Q: Which surface of the target does this binder cover?

A: A mostly helical face of the rRNA maturation RNase YbeY from Candidatus Berkelbacteria, mixing hydrophobic side chains with polar and charged ones. All the complexes here are computer models, so structures and binding outcomes alike are predictions rather than measurements.

Q: The target sequence is MGCVKNCKRKTFVIRLKNLSTIKLDEKILYRFSKQIIDKSYHVEIIFVNKKKIKILNQKYRNLNQETDILTFTDEKKDSLHQIIICPEIAEKNSHQYNNNFEKELELLIFHGLQHIIGKHHL

The starting design, a 68-residue minibinder, is QKDIFDEIIDILINRLKIKREEAKKNGEFTPAMIHEFDEAFEMLKELKNQPDEEKLEFLFYAMDFIFQ

Predicted complex (target, then binder):
């Protein structure tokens, strides 16, 4: 029995998907991400609204609270890893911590990538 | 020219300053808390002087502390 679906090897290292209503400079965020992680990884970074990330946080962590980031990774380095970010909450946090909004997003991306890299650290 | 890790460290230092001011306002600024903040600041400042390999490793732990 082969793969149930198209089990083709992933051809990307970083892919961004903006499913939020906040306009993002994806080119800058992509360039930042590529400086941190190498081509042995496959990471999807998905931006979602507050409602969606709260649902995900409750479903996968059993926490009924909003969060600015969720990271999904597993033991296989060559698996698809996912970082879910809420730019609405990131914007709120940027004001709270006197940080530029884009820099707050970069901080969250760095944090998520570090969790992925650290999980595969030997 | 400032590298990406030094920029992240500066952002974390600033966040720590704001958390320190919040602790002062909340009346939770005990001698133990003062010591913990001072140690965290010294760690982040010293991290800038380390090679990039060291920065990557210690930033993992520093971010875990600050984001808790």
């Amino acid at each position: 029995m082969g793969c149930v679906k198209n089990c083709k090897r992933k051809t990307f290292v970083i892919r961004l998907k903006n499913l939020s209503t906040i306009k993002l400079d994806e080119k800058i965020l992509y360039r930042f991400s590529k400086q941190i992680i190498d081509k042995s990884y496959h990471v999807e970074i998905i931006f979602v609204n507050k409602k969606k990330i709260k649902i995900l946080n409750q479903k996968y962590r059993n926490l009924n609270q909003e969060t600015d980031i969720l990271t999904f990774t597993d033991e296989k380095k060559d698996s698809l890893h996912q970082i879910i970010i809420c730019p609405e909450i990131a914007e709120k946090n940027s004001h709270q911590y006197n940080n530029n909004f884009e820099k707050e997003l970069e901080l969250l991306i760095f944090h998520g990538l570090q969790h992925i890299i650290g999980k595969h650290h030997l | 020219q400032k590298d990406i890790f030094d920029e992240i460290i500066d952002i974390l230092i600033n966040r720590l300053k704001i958390k320190r001011e919040e602790a002062k306002k909340n009346g939770e600024f005990t001698p133990a808390m003062i010591h913990e903040f001072d140690e965290a600041f010294e760690m982040l400042k010293e991290l800038k002087n380390q090679p990039d390999e060291e920065k990557l490793e210690f930033l993992f732990y520093a971010m875990d502390f600050i984001f808790q």

How do they meet?

A: The binder uses its first and third helices. Its F5, I8, I11, L12, L59, M63 and F67 cover a hydrophobic patch around the target's L107 and F110. Binder R15, I18 and K19 lie against target Y97, while binder E7 and R15 form salt bridges with target K103 and E104, respectively.

Q: How does the mutant L12M/I18M/L56Q compare with the start?

A: It is a poorer predicted binder. Originally, binder L12 rests on target L107, I18 rests on Y97, and L56 grazes Q114. The mutant cannot be placed reliably on the target, so its contacts are unknown and no single mutation can be blamed. The starting design remains the current lead.

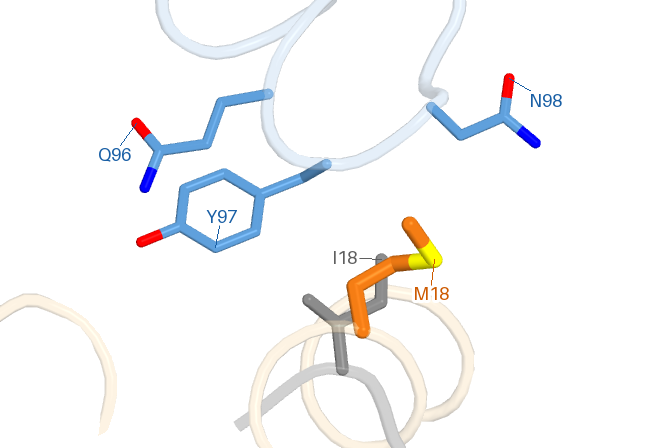
Binder I18M near target Q96, Y97 and N98, with the old side chain gray, the new one orange and target residues blue. These views use one predicted model apiece and draw its polar contacts as dashes; the text goes by what most predictions agree on, which may be fewer bonds.

Q: What about I18V/K19L/E22Q, all in the first helix?

A: Predicted affinity hardly moves, so the current lead stays. Binder V18 and L19 still lean on target Y97, while Q22 gives up the hydrogen bond E22 made to Q96. Binder N14 gains one to the backbone of target N98. The ring of Y97 seems to accept different aliphatic neighbors.

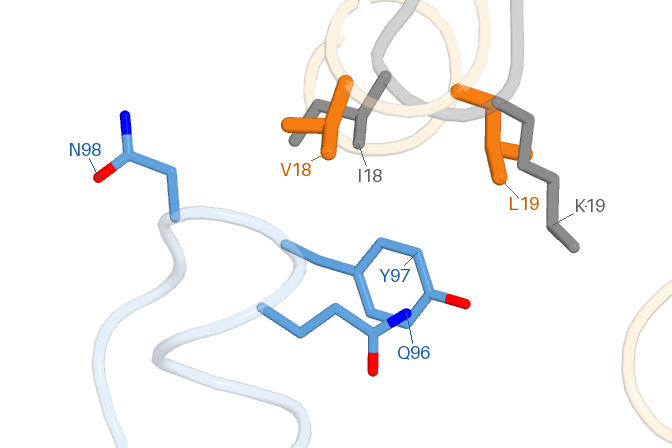
Binder I18V and K19L beside target Q96, Y97 and N98.

Q: And L47A, in the second helix?

A: That is a predicted gain, and it becomes the current lead. Neither leucine nor alanine keeps any lasting contact with the target, and binder F60 actually loses its contact with target H115, so the contacts don't explain it. The smaller side chain may change how the binder's helices settle together.

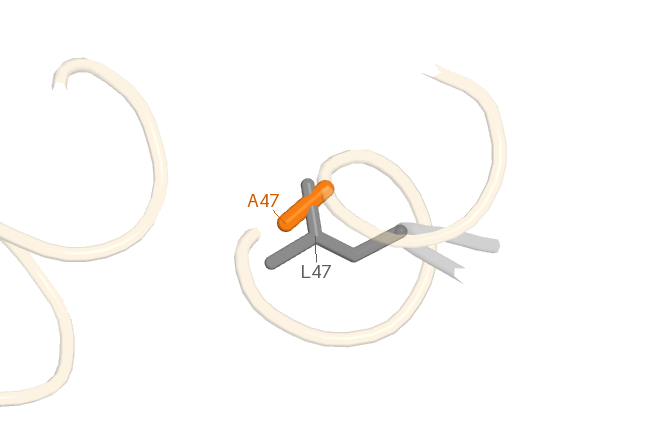
Binder L47A, with no target residue close enough to draw.

Q: What does F67L do on top of that?

A: It is predicted to bind more tightly and is carried forward. Near the end of the binder's third helix, F67 touches target L107, L108 and H111, while leucine keeps only L107 and H111. A smaller hydrophobic side chain may fit this spot more comfortably than a rigid ring, even though it covers less.

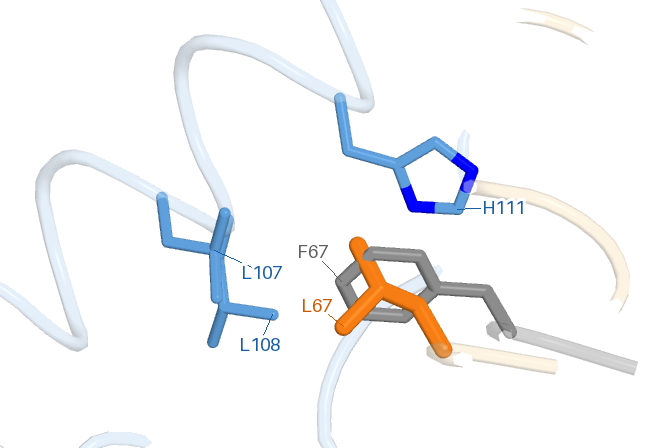
Binder F67L with target L107, L108 and H111.

Q: How does R15K fare?

A: Predicted affinity falls sharply, and arginine stays. Like arginine, the lysine lies against target Y97 and forms a salt bridge with E104, and it even adds contact with L107. The contacts alone therefore don't account for the loss. Arginine's flat guanidinium group can lie along an aromatic ring while donating several hydrogen bonds, which lysine's amine may be unable to match here.

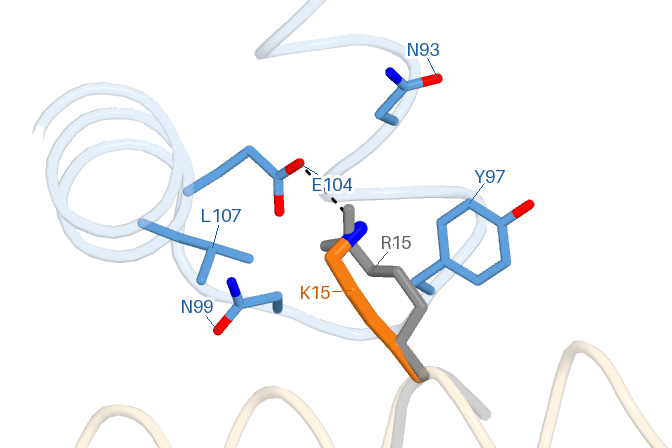
Binder R15K among target N93, Y97, N99, E104 and L107.

Q: What happens with I8A/L56D/D64F?

A: A large predicted loss, so none is kept. Binder I8 spans target L107 and F110, but alanine reaches only F110. In the third helix, D56 has just a glancing contact with Q114, where leucine sat firmly, and F64 loses aspartate's faint contact with H111. Thinner cover over the hydrophobic patch is a plausible cause, though the mutations cannot be separated.

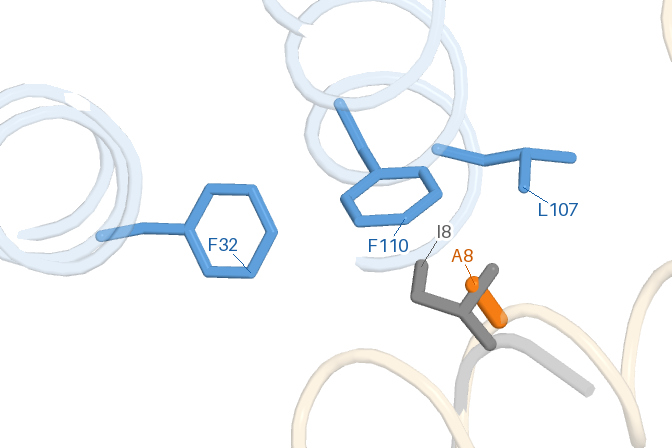
Binder I8A facing target F32, L107 and F110.

Q: And the mutant I11A/I18Y/F60M?

A: It is predicted to bind far more weakly and is dropped. Binder position 11 loses its contact with target L107, instead making a backbone hydrogen bond to N99. Y18 lies against Q96 and Y97 rather than Y97 and N98, while M60 keeps the contact with Q114. Binder N14 and K19 also lose their hold on Y97. The first helix may sit less well, but which mutation is responsible is unclear.

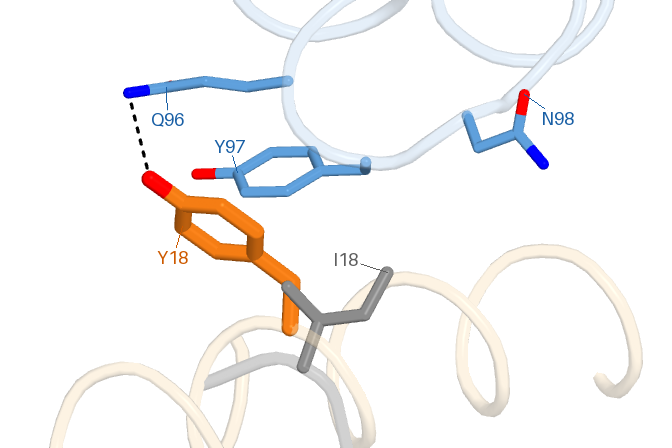
Binder I18Y next to target Q96, Y97 and N98.

Q: How about Q1Y/E7D/I11K?

A: Together they are expected to hurt, and the current lead stands. Binder position 1 stays clear of the target either way. D7 keeps the salt bridge to target K103 but loses glutamate's snug contact with it. K11 leaves L107 for K103, trading a hydrophobic pairing for a neighbor of like charge. That trade could explain the loss, although it is not tested alone.

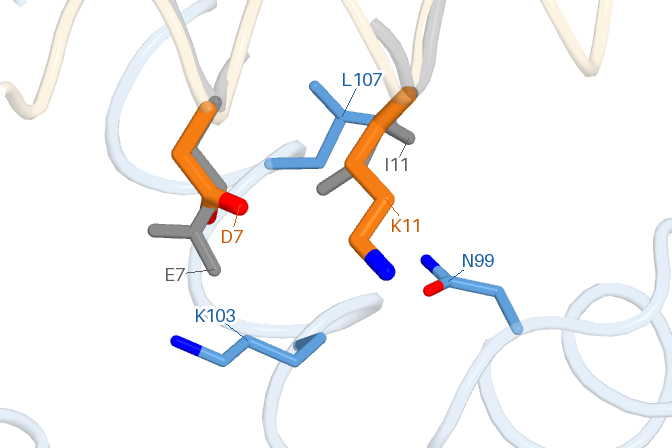
Binder I11K and E7D near target N99, K103 and L107.

Q: What comes of L12F/E22F/F60L?

A: There is no clear change in predicted binding, and they are not adopted. Binder F12 adds target F110 to its contact with L107, F22 swaps a hydrogen bond to Q96 for contact with Q96 and Y97, and L60 reaches H115 as well as Q114. Meanwhile binder I8 shifts off L107 toward F32 and E106. The new contacts may simply offset those given up.

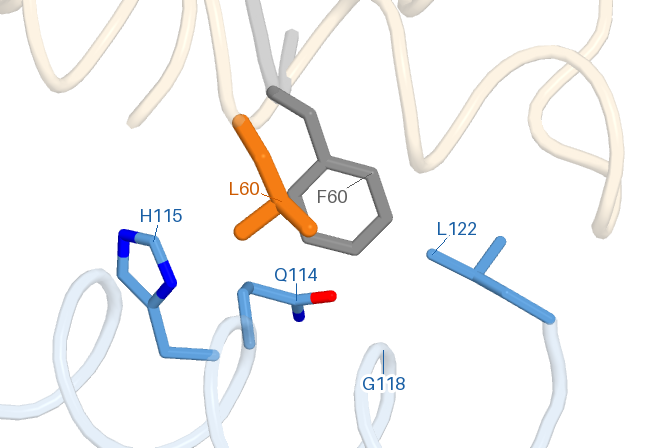
Binder F60L with target Q114, H115, G118 and L122.

Q: What does I4F do by itself?

A: Predicted affinity falls, so isoleucine stays. Near the start of the first helix, binder I4 touches target F32 and Q35, and phenylalanine extends this to I36 and F110. However, binder I8 loses contact with L107. The ring may nudge the helix out of position, which would make its broader reach a poor bargain.

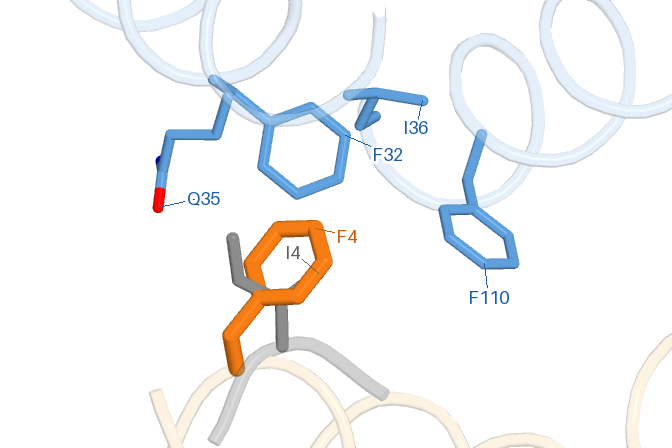
Binder I4F against target F32, Q35, I36 and F110.

Q: And R15V?

A: It is a much poorer predicted binder and is set aside. No dependable model of the complex emerges, so the new contacts are unknown. Valine is short and uncharged, unable to replace arginine's salt bridge with target E104. Since lysine also fares badly, this site appears to need arginine's shape as well as its charge.

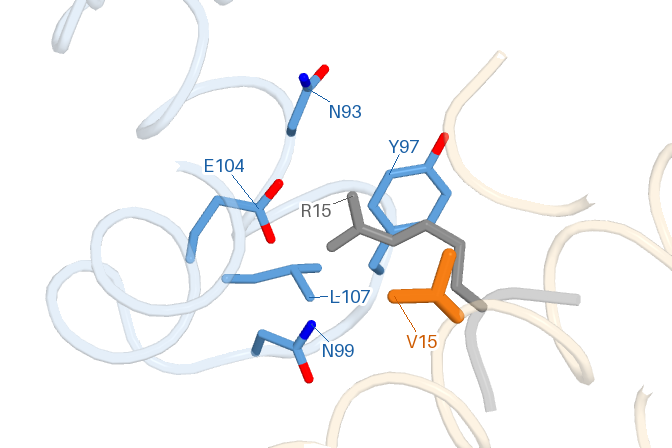
Binder R15V among target N93, Y97, N99, E104 and L107.

Q: What about F60N, in the third helix?

A: This is expected to help, and the mutant becomes the current lead. Binder F60 rests against target Q114, whereas asparagine only brushes it. One turn along, binder D64 gains hydrogen bonds to target H111 and H115. A small polar residue may suit this polar edge better than a bulky ring and let the helix settle closer.

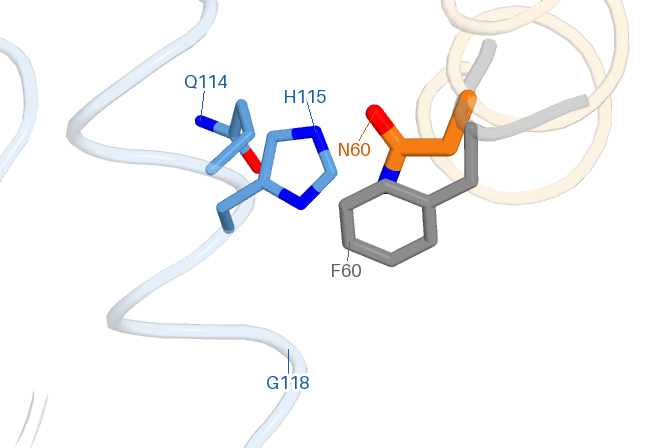
Binder F60N near target Q114, H115 and G118.

Q: Does E22I change anything?

A: Predicted binding stays about level, and glutamate is retained. Binder E22's hydrogen bond to target Q96 gives way to light contact with Q96 and Y97. As the earlier glutamine and phenylalanine mutants also suggest, that bond at the rim seems to contribute little.

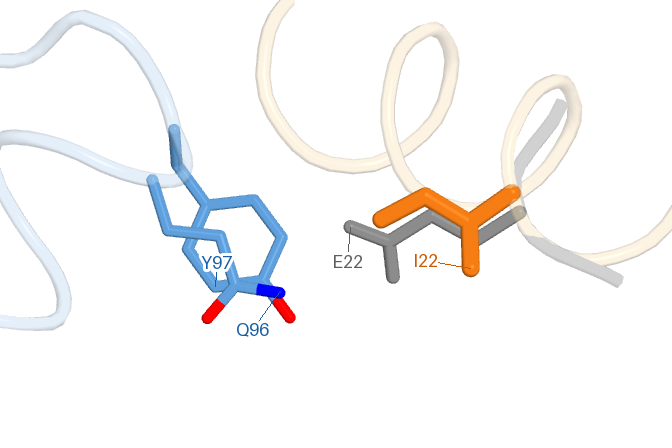
Binder E22I beside target Q96 and Y97.

Q: How does L56E compare?

A: It is neither a predicted gain nor a loss, so leucine remains. The glutamate keeps contact with target Q114 and adds a hydrogen bond to it, and binder I4 picks up F110. However, binder D64 loses its bonds to H111 and H115. These changes may cancel, or each may matter little.

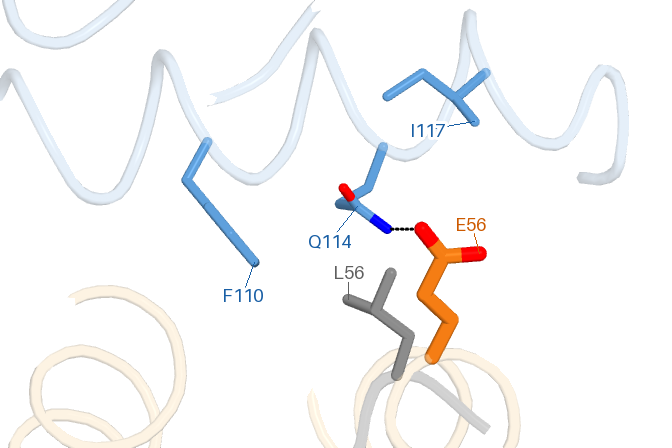
Binder L56E with target F110, Q114 and I117.

Q: What about F5W?

A: Predicted affinity drops steeply, and the mutation is discarded. Tryptophan lies against target F110 just as phenylalanine does, but the third helix suffers. Binder M63 loses Q114, and D64 loses its hydrogen bonds to H111 and H115. The wider double ring may crowd the space between the binder's helices and the target.

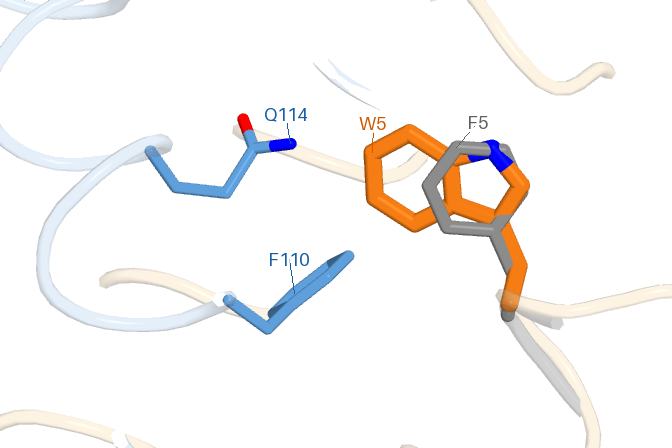
Binder F5W near target F110 and Q114.

Q: And D64N?

A: Binding is predicted to be much the same, so the current lead is unchanged. Binder D64 hydrogen-bonds to target H111 and H115, while asparagine merely skims H111. Losing those bonds costs little here, which suggests they are not the main reason for the predicted gain from F60N.

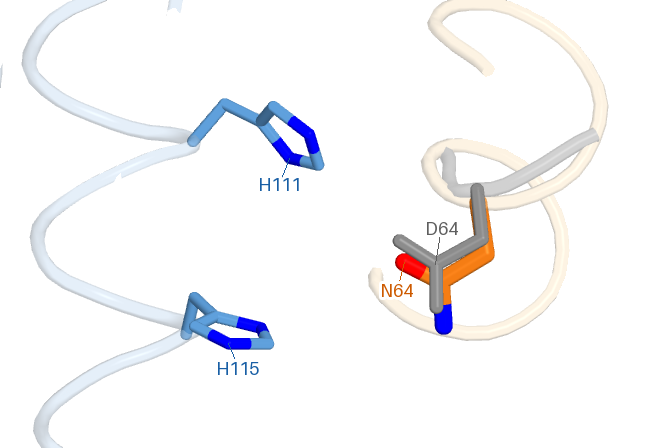
Binder D64N facing target H111 and H115.

Q: How does F5Y/E7P/D64E turn out?

A: It is a better predicted binder, and all three mutations are carried forward. Binder Y5 keeps the contact with target F110, and the longer E64 keeps the hydrogen bonds to H111 and H115. P7 gives up the salt bridge to K103, but also removes a negative charge near target E106. Binder N60 now nestles against Q114 and hydrogen-bonds to it, while I4 loses F32 and L56 loosens from Q114. Less repulsion or a better-seated third helix could be responsible, but no single mutation can take the credit.

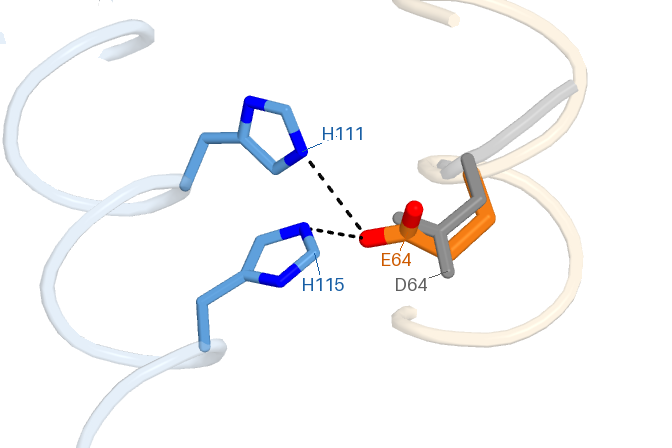
Binder D64E with target H111 and H115.

Q: What does E22R do?

A: Predicted affinity is essentially unchanged, and it is not kept. Binder E22 hydrogen-bonds to target Q96, and arginine bonds to that residue's backbone. Even reversing the charge makes little difference, as suits a tolerant position at the rim.

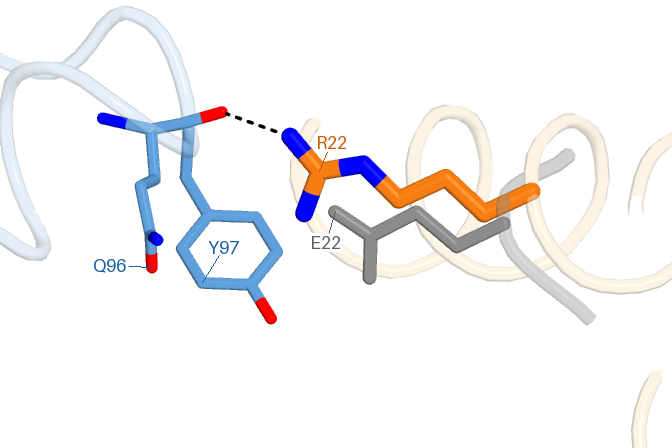
Binder E22R near target Q96 and Y97.

Q: And L56K?

A: That is a predicted loss, so leucine is kept. Binder L56 lightly touches target F110 and Q114, and lysine retains only the faint contact with Q114. So small a difference explains little. Because glutamate is tolerated here in an earlier design, the trouble may be the positive charge rather than polarity as such.

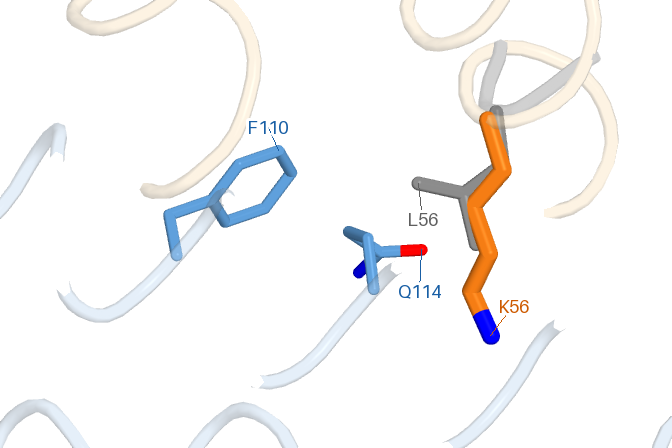
Binder L56K beside target F110 and Q114.

Q: Which design comes out best overall?

A: The one carrying F5Y/E7P/L47A/F60N/D64E/F67L. It is predicted to bind far more tightly than the start, and its interface is modeled with confidence.

Its sequence is QKDIYDPIIDILINRLKIKREEAKKNGEFTPAMIHEFDEAFEMLKEAKNQPDEEKLEFLNYAMEFILQ

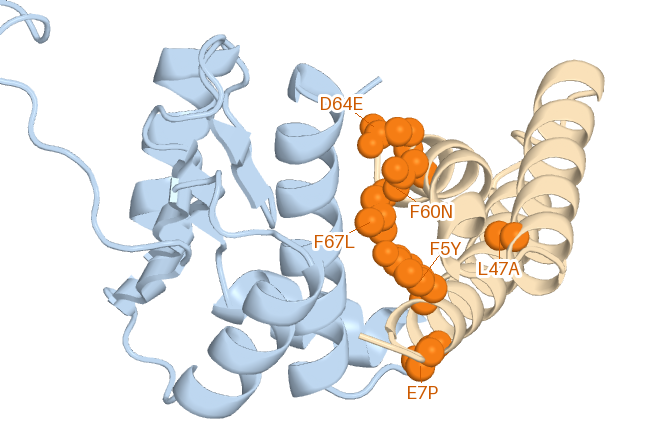
The whole final complex, with the target pale blue, the binder pale orange and side chains that differ from the start as orange spheres.

Q: So what does this target want from a binder?

A: The predictions favor hydrophobic cover over target L107 and F110, supplied by binder I8, L12, L59, M63 and L67 together with a single aromatic ring at position 5. They strongly favor arginine at 15, lying against target Y97 and paired with E104. Along the polar edge formed by target H111, Q114 and H115, they favor asparagine at binder position 60. Glutamate at 64 fits there too, though hydrogen bonds from that position seem optional. Away from the interface, alanine is preferred to leucine at 47.

Binder position 22 accepts very different side chains, and the salt bridge from position 7 appears dispensable. The predictions disfavor extra bulk from phenylalanine at 4 or tryptophan at 5, lysine or valine at 15, and lysine at 56. Replacing the isoleucines at 8 or 11 also looks risky, although that evidence comes only from combined mutations. Overall, they favor side chains that fit the patch without crowding it over those that simply touch more of the target.